# Side-chain swaps in a minibinder against MG115

Our target is protein MG115 from Mycoplasma genitalium. The site we are looking at combines an exposed beta strand with the helical surface beside it.

Here is the target sequence: MFANLIAEKLQKLQLSVATAESVTGGLLAHCLTSIDGASNYFNGGVIAYNNQVKINLLNVQSSTIANHGAVSSFCAREMAVGVKQKFQADVGIACSGIAGSKAVENKAIGLLFFCIIIGNKAYDFEFEMNQNNRKDNIELFTNKILESFHYLLTKLA

And here is the starting minibinder, 92 residues long: MELVEKDGYKHYKFRMPVANAEALFENPENLDEVEFNPEATGYIATLYIKVDAKTNDLVQIRYKIEPTDEPPTEEDKESFLALKEFFKEQLR

Co-folded model of the target and the binder:
């Protein structure tokens, strides 16, 4: 739904994008690359599905995870900074959350943190809704990230 | 709508049926055409929005959705209209 609109705006603005995904497992990148010409704006991404990958590939501080957890706005922002830098992109998008049947880090199922960095400006998001289904939560999370990104790109156009 | 200014930020709180909030997010280029839906039921959305007090730049959105048995209220409509005006200002 939003992927076509996002692609159009990214190409008009001549902005490149990189993604760092935990809970969404690659679905965000899949949606962004589902549009013909995606190579014009999509630089690549990381599926940072455990803490060591977040630390090693994206330079998330181990103290951030120790103090706030991987499912936190602080971790999501550091992931976004790391992937933007690593792929030399104009935009970095990162997410971390809980889609499954068990709560983790003493945090609720249905909790999502994501960060969108455009140039020098960072936008932090927290979203909470549990559809009581892992796949449905992942799809809802992905759609909310795309919706928010489209909204931010509309501000720039 | 509630507005608090603290530590260099403006903090907004909006509460309305989720369908009404989503209509504003889905139609950022046509906000004037988005009307409050008094038949929206099932879920309530609470948005906490943080902007820089000097620049009015958006900094953070927290979006929480919970089930509800209650029909839309006049306060929900007022909150919707305030969020619509907030978005128009942000996108101007």
């Amino acid at each position: 739904m939003f992927a076509n609109l996002i692609a159009e705006k990214l190409q008009k603005l001549q902005l490149s994008v990189a993604t760092a995904e935990s809970v969404t497992g690659g679905l965000l990148a899949h949606c962004l690359t589902s549009i013909d010409g995606a190579s014009n704006y999509f630089n690549g991404g990381v599926i940072a599905y455990n803490n060591q990958v977040k630390i090693n590939l994206l330079n998330v501080q181990s103290s951030t995870i120790a103090n706030h957890g991987a499912v936190s706005s602080f971790c999501a922002r550091e992931m976004a900074v790391g992937v933007k830098q690593k792929f030399q992109a104009d935009v970095g998008i990162a997410c971390s959350g809980i889609a499954g049947s068990k709560a983790v880090e003493n945090k609720a199922i249905g909790l999502l943190f994501f960060c969108i960095i455009i140039g020098n400006k960072a936008y932090d998001f927290e979203f909470e809704m549990n559809q009581n289904n892992r796949k449905d939560n992942i799809e809802l999370f992905t759609n909310k990230i795309l919706e928010s990104f489209h909204y931010l790109l509309t501000k720039l156009a | 709508m509630e507005l608090v200014e603290k530590d260099g930020y403006k903090h907004y709180k909006f509460r309305m049926p989720v369908a009404n909030a989503e209509a504003l997010f889905e139609n950022p280029e046509n906000l004037d055409e988005v009307e409050f839906n008094p038949e929206a039921t099932g879920y309530i959305a609470t948005l906490y929005i943080k902007v820089d007090a000097k620049t009015n730049d958006l900094v953070q959105i927290r979006y929480k959705i919970e089930p509800t048995d209650e029909p839309p209220t006049e306060e929900d409509k007022e909150s919707f209209l305030a969020l619509k005006e907030f978005f128009k200002e942000q996108l101007r």

At the start, the binder's fourth strand pairs with the target strand through backbone hydrogen bonds to Asp124, Glu126 and Glu128. The binder's helices and a loop meet the target's helical surface around Lys144, Glu147, Tyr151 and Thr154.

Each round makes one or more swaps in the baseline, meaning the best design so far. Every structure and outcome you will see is a computer prediction, untested by experiment.

## Round 1: Arg62 to Lys

We begin on the binder's fourth strand with Arg62 to Lys, which is predicted to be tolerated. Arginine lies against target Glu126 and forms a salt bridge with it, and lysine does the same. Either positive side chain seems to suit this acidic neighbour, and the baseline stays as it is.

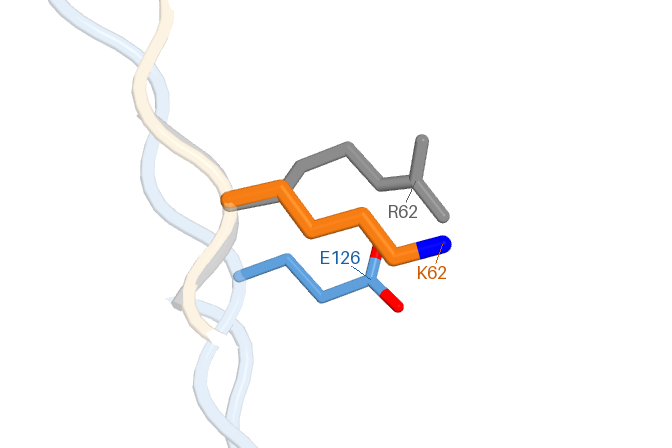
Binder Arg62 to Lys beside target Glu126, with the old side chain in gray, the new one in orange and target residues in blue. Only one of the repeated predictions is pictured each time, with dashes for its possible hydrogen bonds; the description keeps to bonds found in a majority of the models.

## Round 2: Tyr63 to Glu

One position along, binder Tyr63 to Glu is predicted to be advantageous. The tyrosine rests against target Phe127 and Lys144, while its backbone hydrogen-bonds to Glu126 and Glu128. Glutamate keeps those backbone bonds and the Phe127 contact, and it forms a salt bridge with Lys144.

The likely reason for the gain is that the target's positive charge now has an opposite charge to pair with, where before it met a neutral ring. Glu63 goes into the baseline.

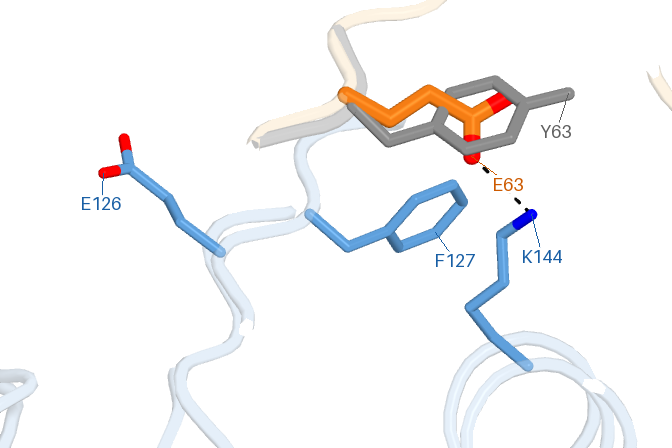
Binder Tyr63 to Glu, with target Glu126, Phe127 and Lys144.

## Round 3: Val18 to Lys and Ile65 to Val

Now we combine Val18 to Lys, in the binder's first helix, with Ile65 to Val, on its fourth strand, for a slight predicted gain. Val18 has no consistent contact with the target, whereas lysine comes near the like charge of target Lys144. At position 65, the smaller valine keeps the backbone bond to target Glu128 and the contact with Met129, but in this model no longer reaches Phe127. Binder Glu22 also sits near another acid, target Glu147.

These contacts don't explain the gain, and we cannot credit either swap alone. Both are carried forward.

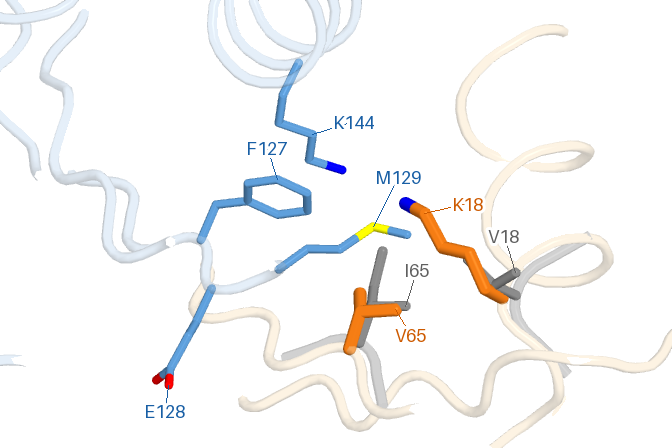
Binder Ile65 to Val and Val18 to Lys, with target Phe127, Glu128, Met129 and Lys144.

## Round 4: Ile61 to Leu and Leu91 to Ile

With binder Ile61 to Leu and Leu91 to Ile together, predicted binding is about the same. On the strand, Leu61 preserves the backbone bonds to target Asp124 and Glu126 and still covers Phe125. In the second helix, Ile91 only grazes target Lys155, but binder Gln90 gains a hydrogen bond to that lysine. New contacts like this may offset the looser fit. We keep neither swap.

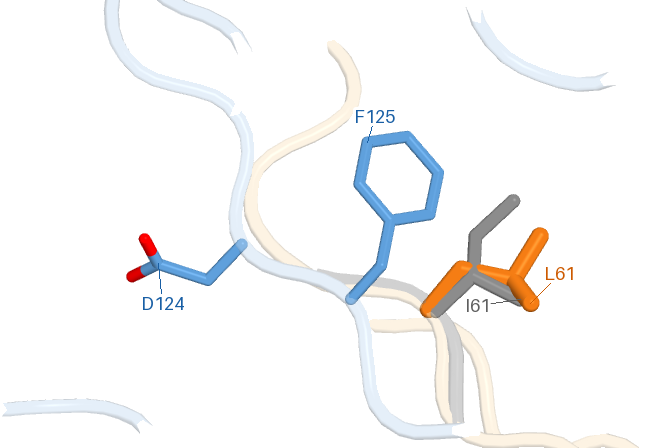
Binder Ile61 to Leu, next to target Asp124 and Phe125.

## Round 5: Tyr43 to Gln and Arg62 to Lys

Here Tyr43 to Gln, on the binder's third strand, comes with Arg62 to Lys, and the predicted effect is neutral. The tyrosine leans on target Met129, which glutamine hardly reaches. Lys62 stays against target Glu126, this time without a salt bridge, and binder Gln90 gains a hydrogen bond to target Lys155. Neither diminished contact appears essential. The baseline stands.

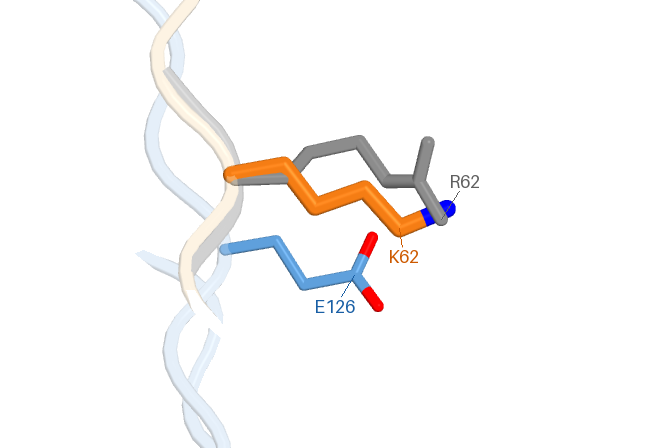
Binder Arg62 to Lys, with target Glu126.

## Round 6: Pro28 to Leu

In the loop after the binder's first helix, Pro28 to Leu is expected to help slightly. Proline touches target His150 and Thr154, while leucine settles against Tyr151 and Thr154. Binder Phe25 and Leu58 also come into contact with Tyr151.

A plausible reading is that the nonpolar leucine helps gather a hydrophobic cluster around the target's aromatic ring. The binder's acidic groups also shift relative to target Glu147, so packing may be only part of the story. Leu28 joins the baseline.

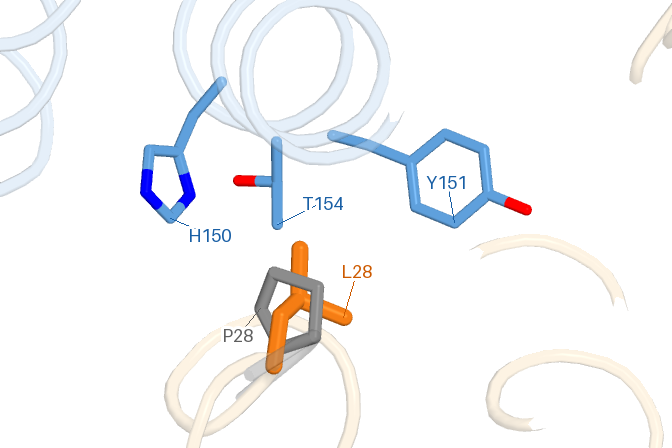
Binder Pro28 to Leu, with target His150, Tyr151 and Thr154.

## Round 7: Lys18 to Leu

Binder Lys18 to Leu brings no appreciable predicted gain or loss. In the current baseline, the lysine lies along target Met129 with its charge near Lys144. Leucine keeps the Met129 contact and removes the charge, which suggests that any repulsion there costs little. Lys18 stays.

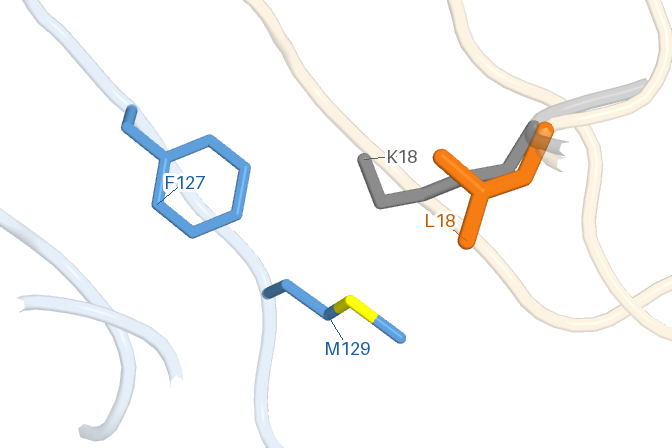
Binder Lys18 to Leu, near target Phe127 and Met129.

## Round 8: Tyr43 to His and Phe87 to Leu

The binder pair Tyr43 to His and Phe87 to Leu is predicted to be tolerated. Histidine takes over the contact with target Met129. In the second helix, leucine replaces phenylalanine against target Tyr151, which binder Leu91 now touches too. Somewhat smaller side chains seem able to cover both surfaces, but neither is adopted.

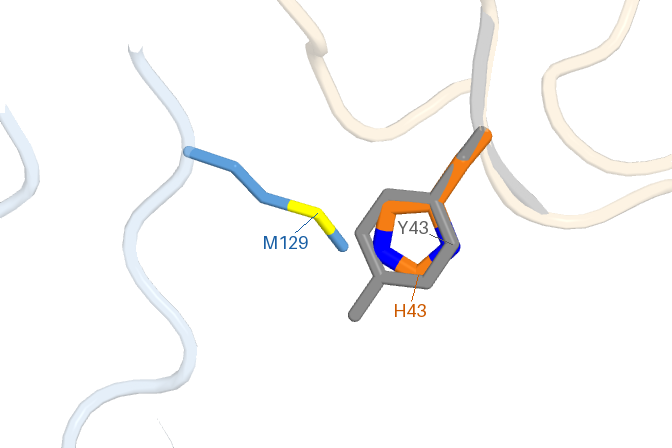
Binder Tyr43 to His, beside target Met129.

## Round 9: Glu29 to Tyr

Back in the binder's loop, Glu29 to Tyr leaves predicted binding essentially unchanged. Glutamate forms a salt bridge with target Lys9. Tyrosine gives that up, lies against Lys9, His150 and Thr154, and hydrogen-bonds to His150. Elsewhere, binder Gln90 loses its backbone hydrogen bond to target Lys155. This looks like an even trade, so touching more of the target need not improve a design. We keep Glu29.

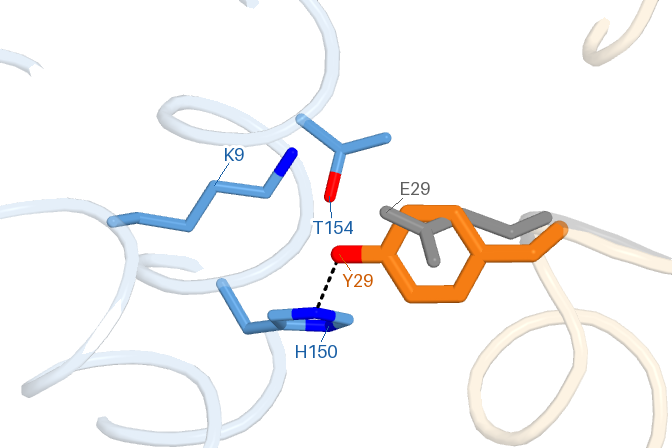
Binder Glu29 to Tyr, with target Lys9, His150 and Thr154.

## Round 10: Gln60 to Ser and Phe87 to Leu

Making Gln60 to Ser and Phe87 to Leu in the binder is expected neither to help nor to hurt. Serine, on the fourth strand, still meets target Asp124, and Leu87 still meets Tyr151. Binder Gln90 and Leu91 also engage that tyrosine, while binder Arg62 loses its salt bridge to target Glu126. These shifts may balance out, and the baseline holds.

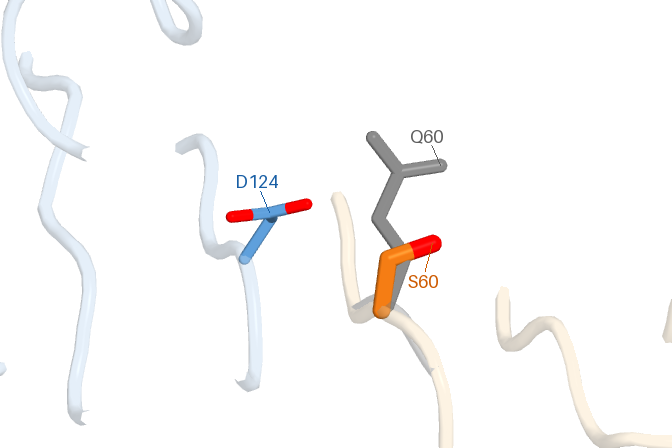
Binder Gln60 to Ser, next to target Asp124.

## Round 11: Arg62 to Asn

For binder Arg62 to Asn, the predicted effect is negligible. Uncharged asparagine cannot form the salt bridge with target Glu126, but it remains against that residue and hydrogen-bonds to its backbone. Positive charge therefore seems optional here, at least when another polar contact replaces it. Arg62 remains in the baseline.

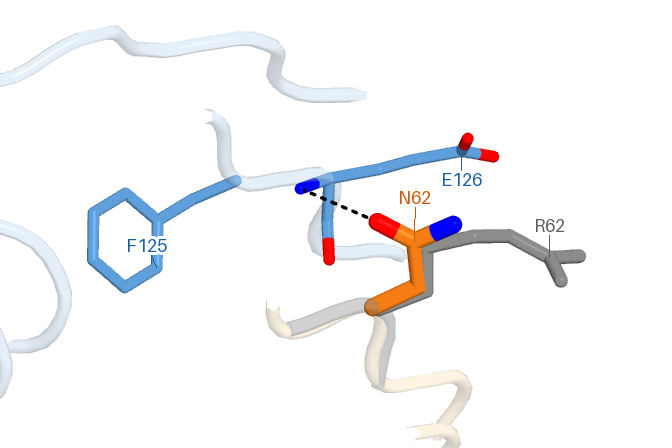
Binder Arg62 to Asn, with target Phe125 and Glu126.

## Round 12: Lys18 to Phe

We return to the binder's first helix with Lys18 to Phe, and predicted binding holds steady. The ring rests on target Met129, as lysine does, without bringing a charge near Lys144. Binder Glu22 gains a salt bridge to that target lysine, while binder Arg62 loses its bridge to Glu126. There appears to be room for a phenyl ring, though no net benefit, so the swap is set aside.

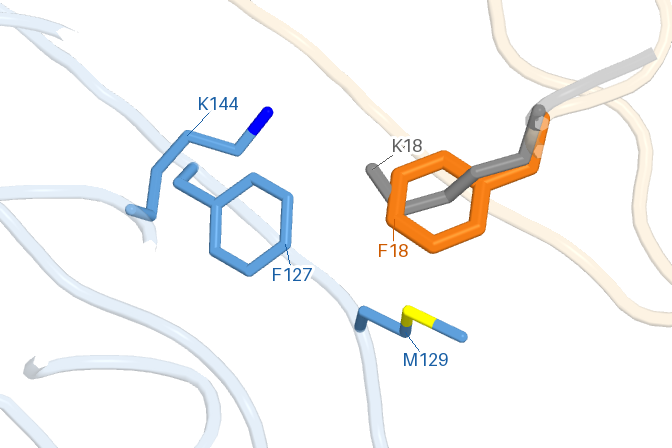
Binder Lys18 to Phe, with target Phe127, Met129 and Lys144.

## Round 13: Lys18 to Trp

At the same binder position, Lys18 to Trp is predicted to be severely damaging. Lysine sits against target Met129, but with tryptophan the binder can no longer be placed reliably on the target, so we have no new contacts to interpret.

Since leucine and phenylalanine are both accommodated, losing the charge is an unlikely cause. Tryptophan's larger double ring may simply not fit, although that is an inference. The baseline keeps its lysine.

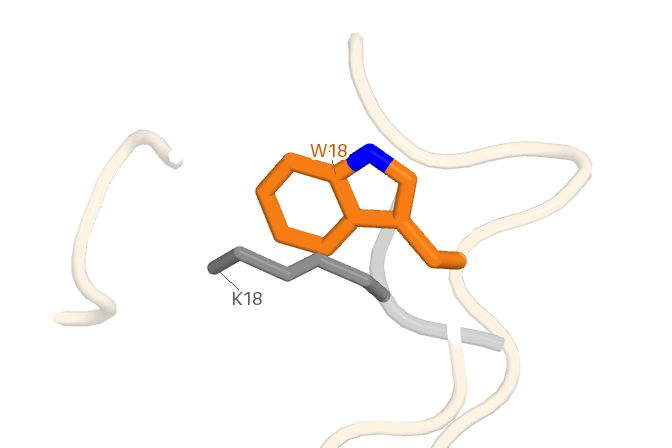
Binder Lys18 to Trp, with the old binder superimposed on the new pose.

## Round 14: Arg62 to Lys and Val65 to Tyr

On the binder's fourth strand, Arg62 to Lys with Val65 to Tyr has a neutral predicted effect. Valine in the current baseline contacts target Phe127 and Met129 and makes a backbone bond to Glu128, and tyrosine preserves all of this. Lys62 touches target Glu126 without the salt bridge. Position 65 apparently accepts a much larger side chain, but we carry neither swap forward.

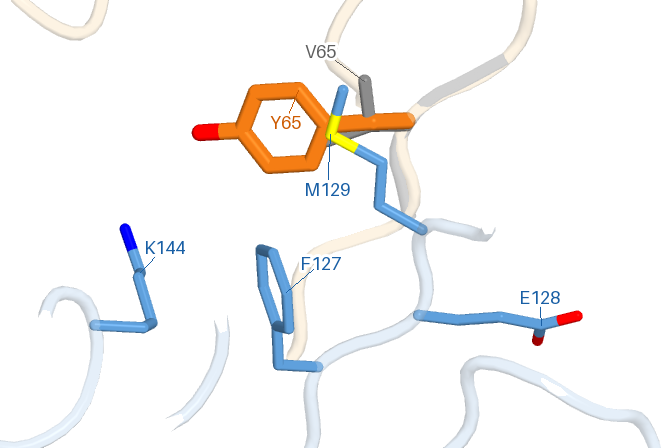
Binder Val65 to Tyr, with target Phe127, Glu128, Met129 and Lys144.

## Round 15: Pro71 to Leu

Pro71 to Leu, in the loop beyond the binder's fourth strand, is predicted to be tolerated. Neither residue makes lasting contact with the target, which probably explains why so little changes despite some shifted contacts elsewhere. The baseline retains proline.

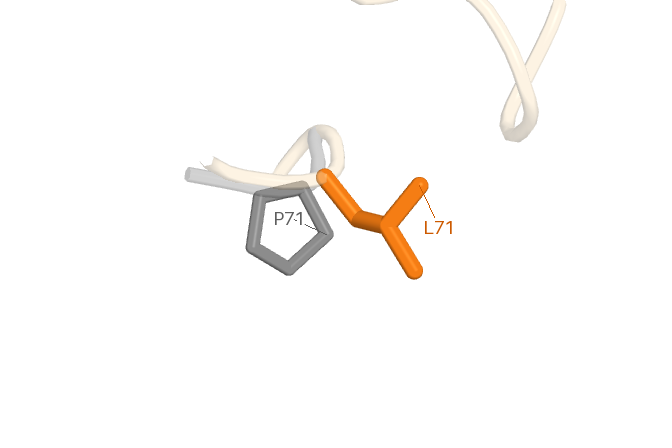
A close view of binder Pro71 to Leu.

## Round 16: Gln60 to Lys

With binder Gln60 to Lys, predicted binding is level with the baseline. Lysine keeps glutamine's contact with target Asp124 and adds a salt bridge to Glu126, but binder Arg62 loses its own bridge to that glutamate. The target's charge seems merely to have changed partners, and Gln60 stays.

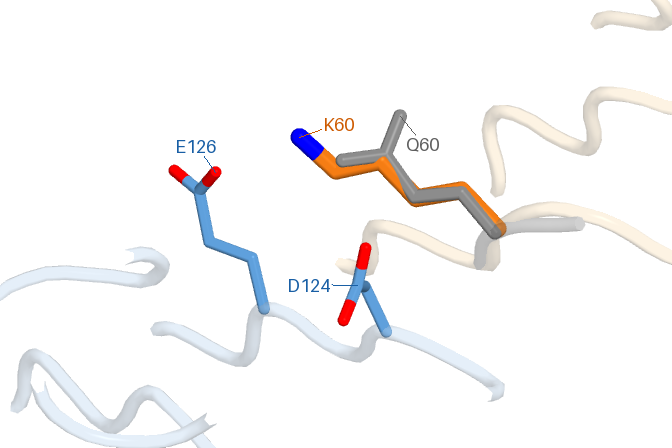
Binder Gln60 to Lys, with target Asp124 and Glu126.

## The best design and what the predictions favor

The best design in the series carries Val18 to Lys, Pro28 to Leu, Tyr63 to Glu and Ile65 to Val. Its predicted binding is far stronger than that of the starting design, and its interface is modelled with confidence.

Here is its sequence: MELVEKDGYKHYKFRMPKANAEALFENLENLDEVEFNPEATGYIATLYIKVDAKTNDLVQIREKVEPTDEPPTEEDKESFLALKEFFKEQLR

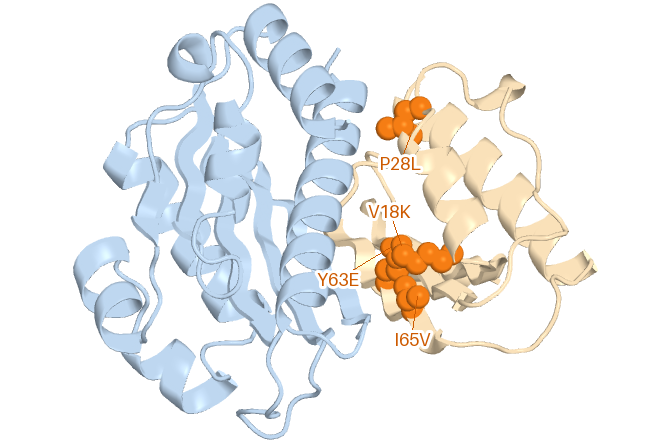
The whole final complex, with the target in pale blue, the binder in pale orange and the side chains that differ from the start as orange spheres.

So what does MG115 want from a binder? The predictions favor a paired strand, with the backbone of binder positions 59, 61, 63 and 65 bonded to target Asp124, Glu126 and Glu128. Along it, the clearest preference is for glutamate at 63, facing target Lys144. Position 61 takes an aliphatic side chain against target Phe125, and position 65 takes an aliphatic or aromatic one against Met129. Binder positions 60 and 62 accept several polar residues.

Beside the strand, the predictions favor hydrophobic cover for target Tyr151 and Thr154. Leucine at binder position 28 is slightly preferred to proline, with binder Phe25, Leu58, Phe87 and Leu91 completing the patch.

They give little reward for trading one contact for another, or for a second positive charge aimed at target Glu126. At binder position 18, next to target Met129, they accept lysine, leucine or phenylalanine, and they argue strongly against tryptophan.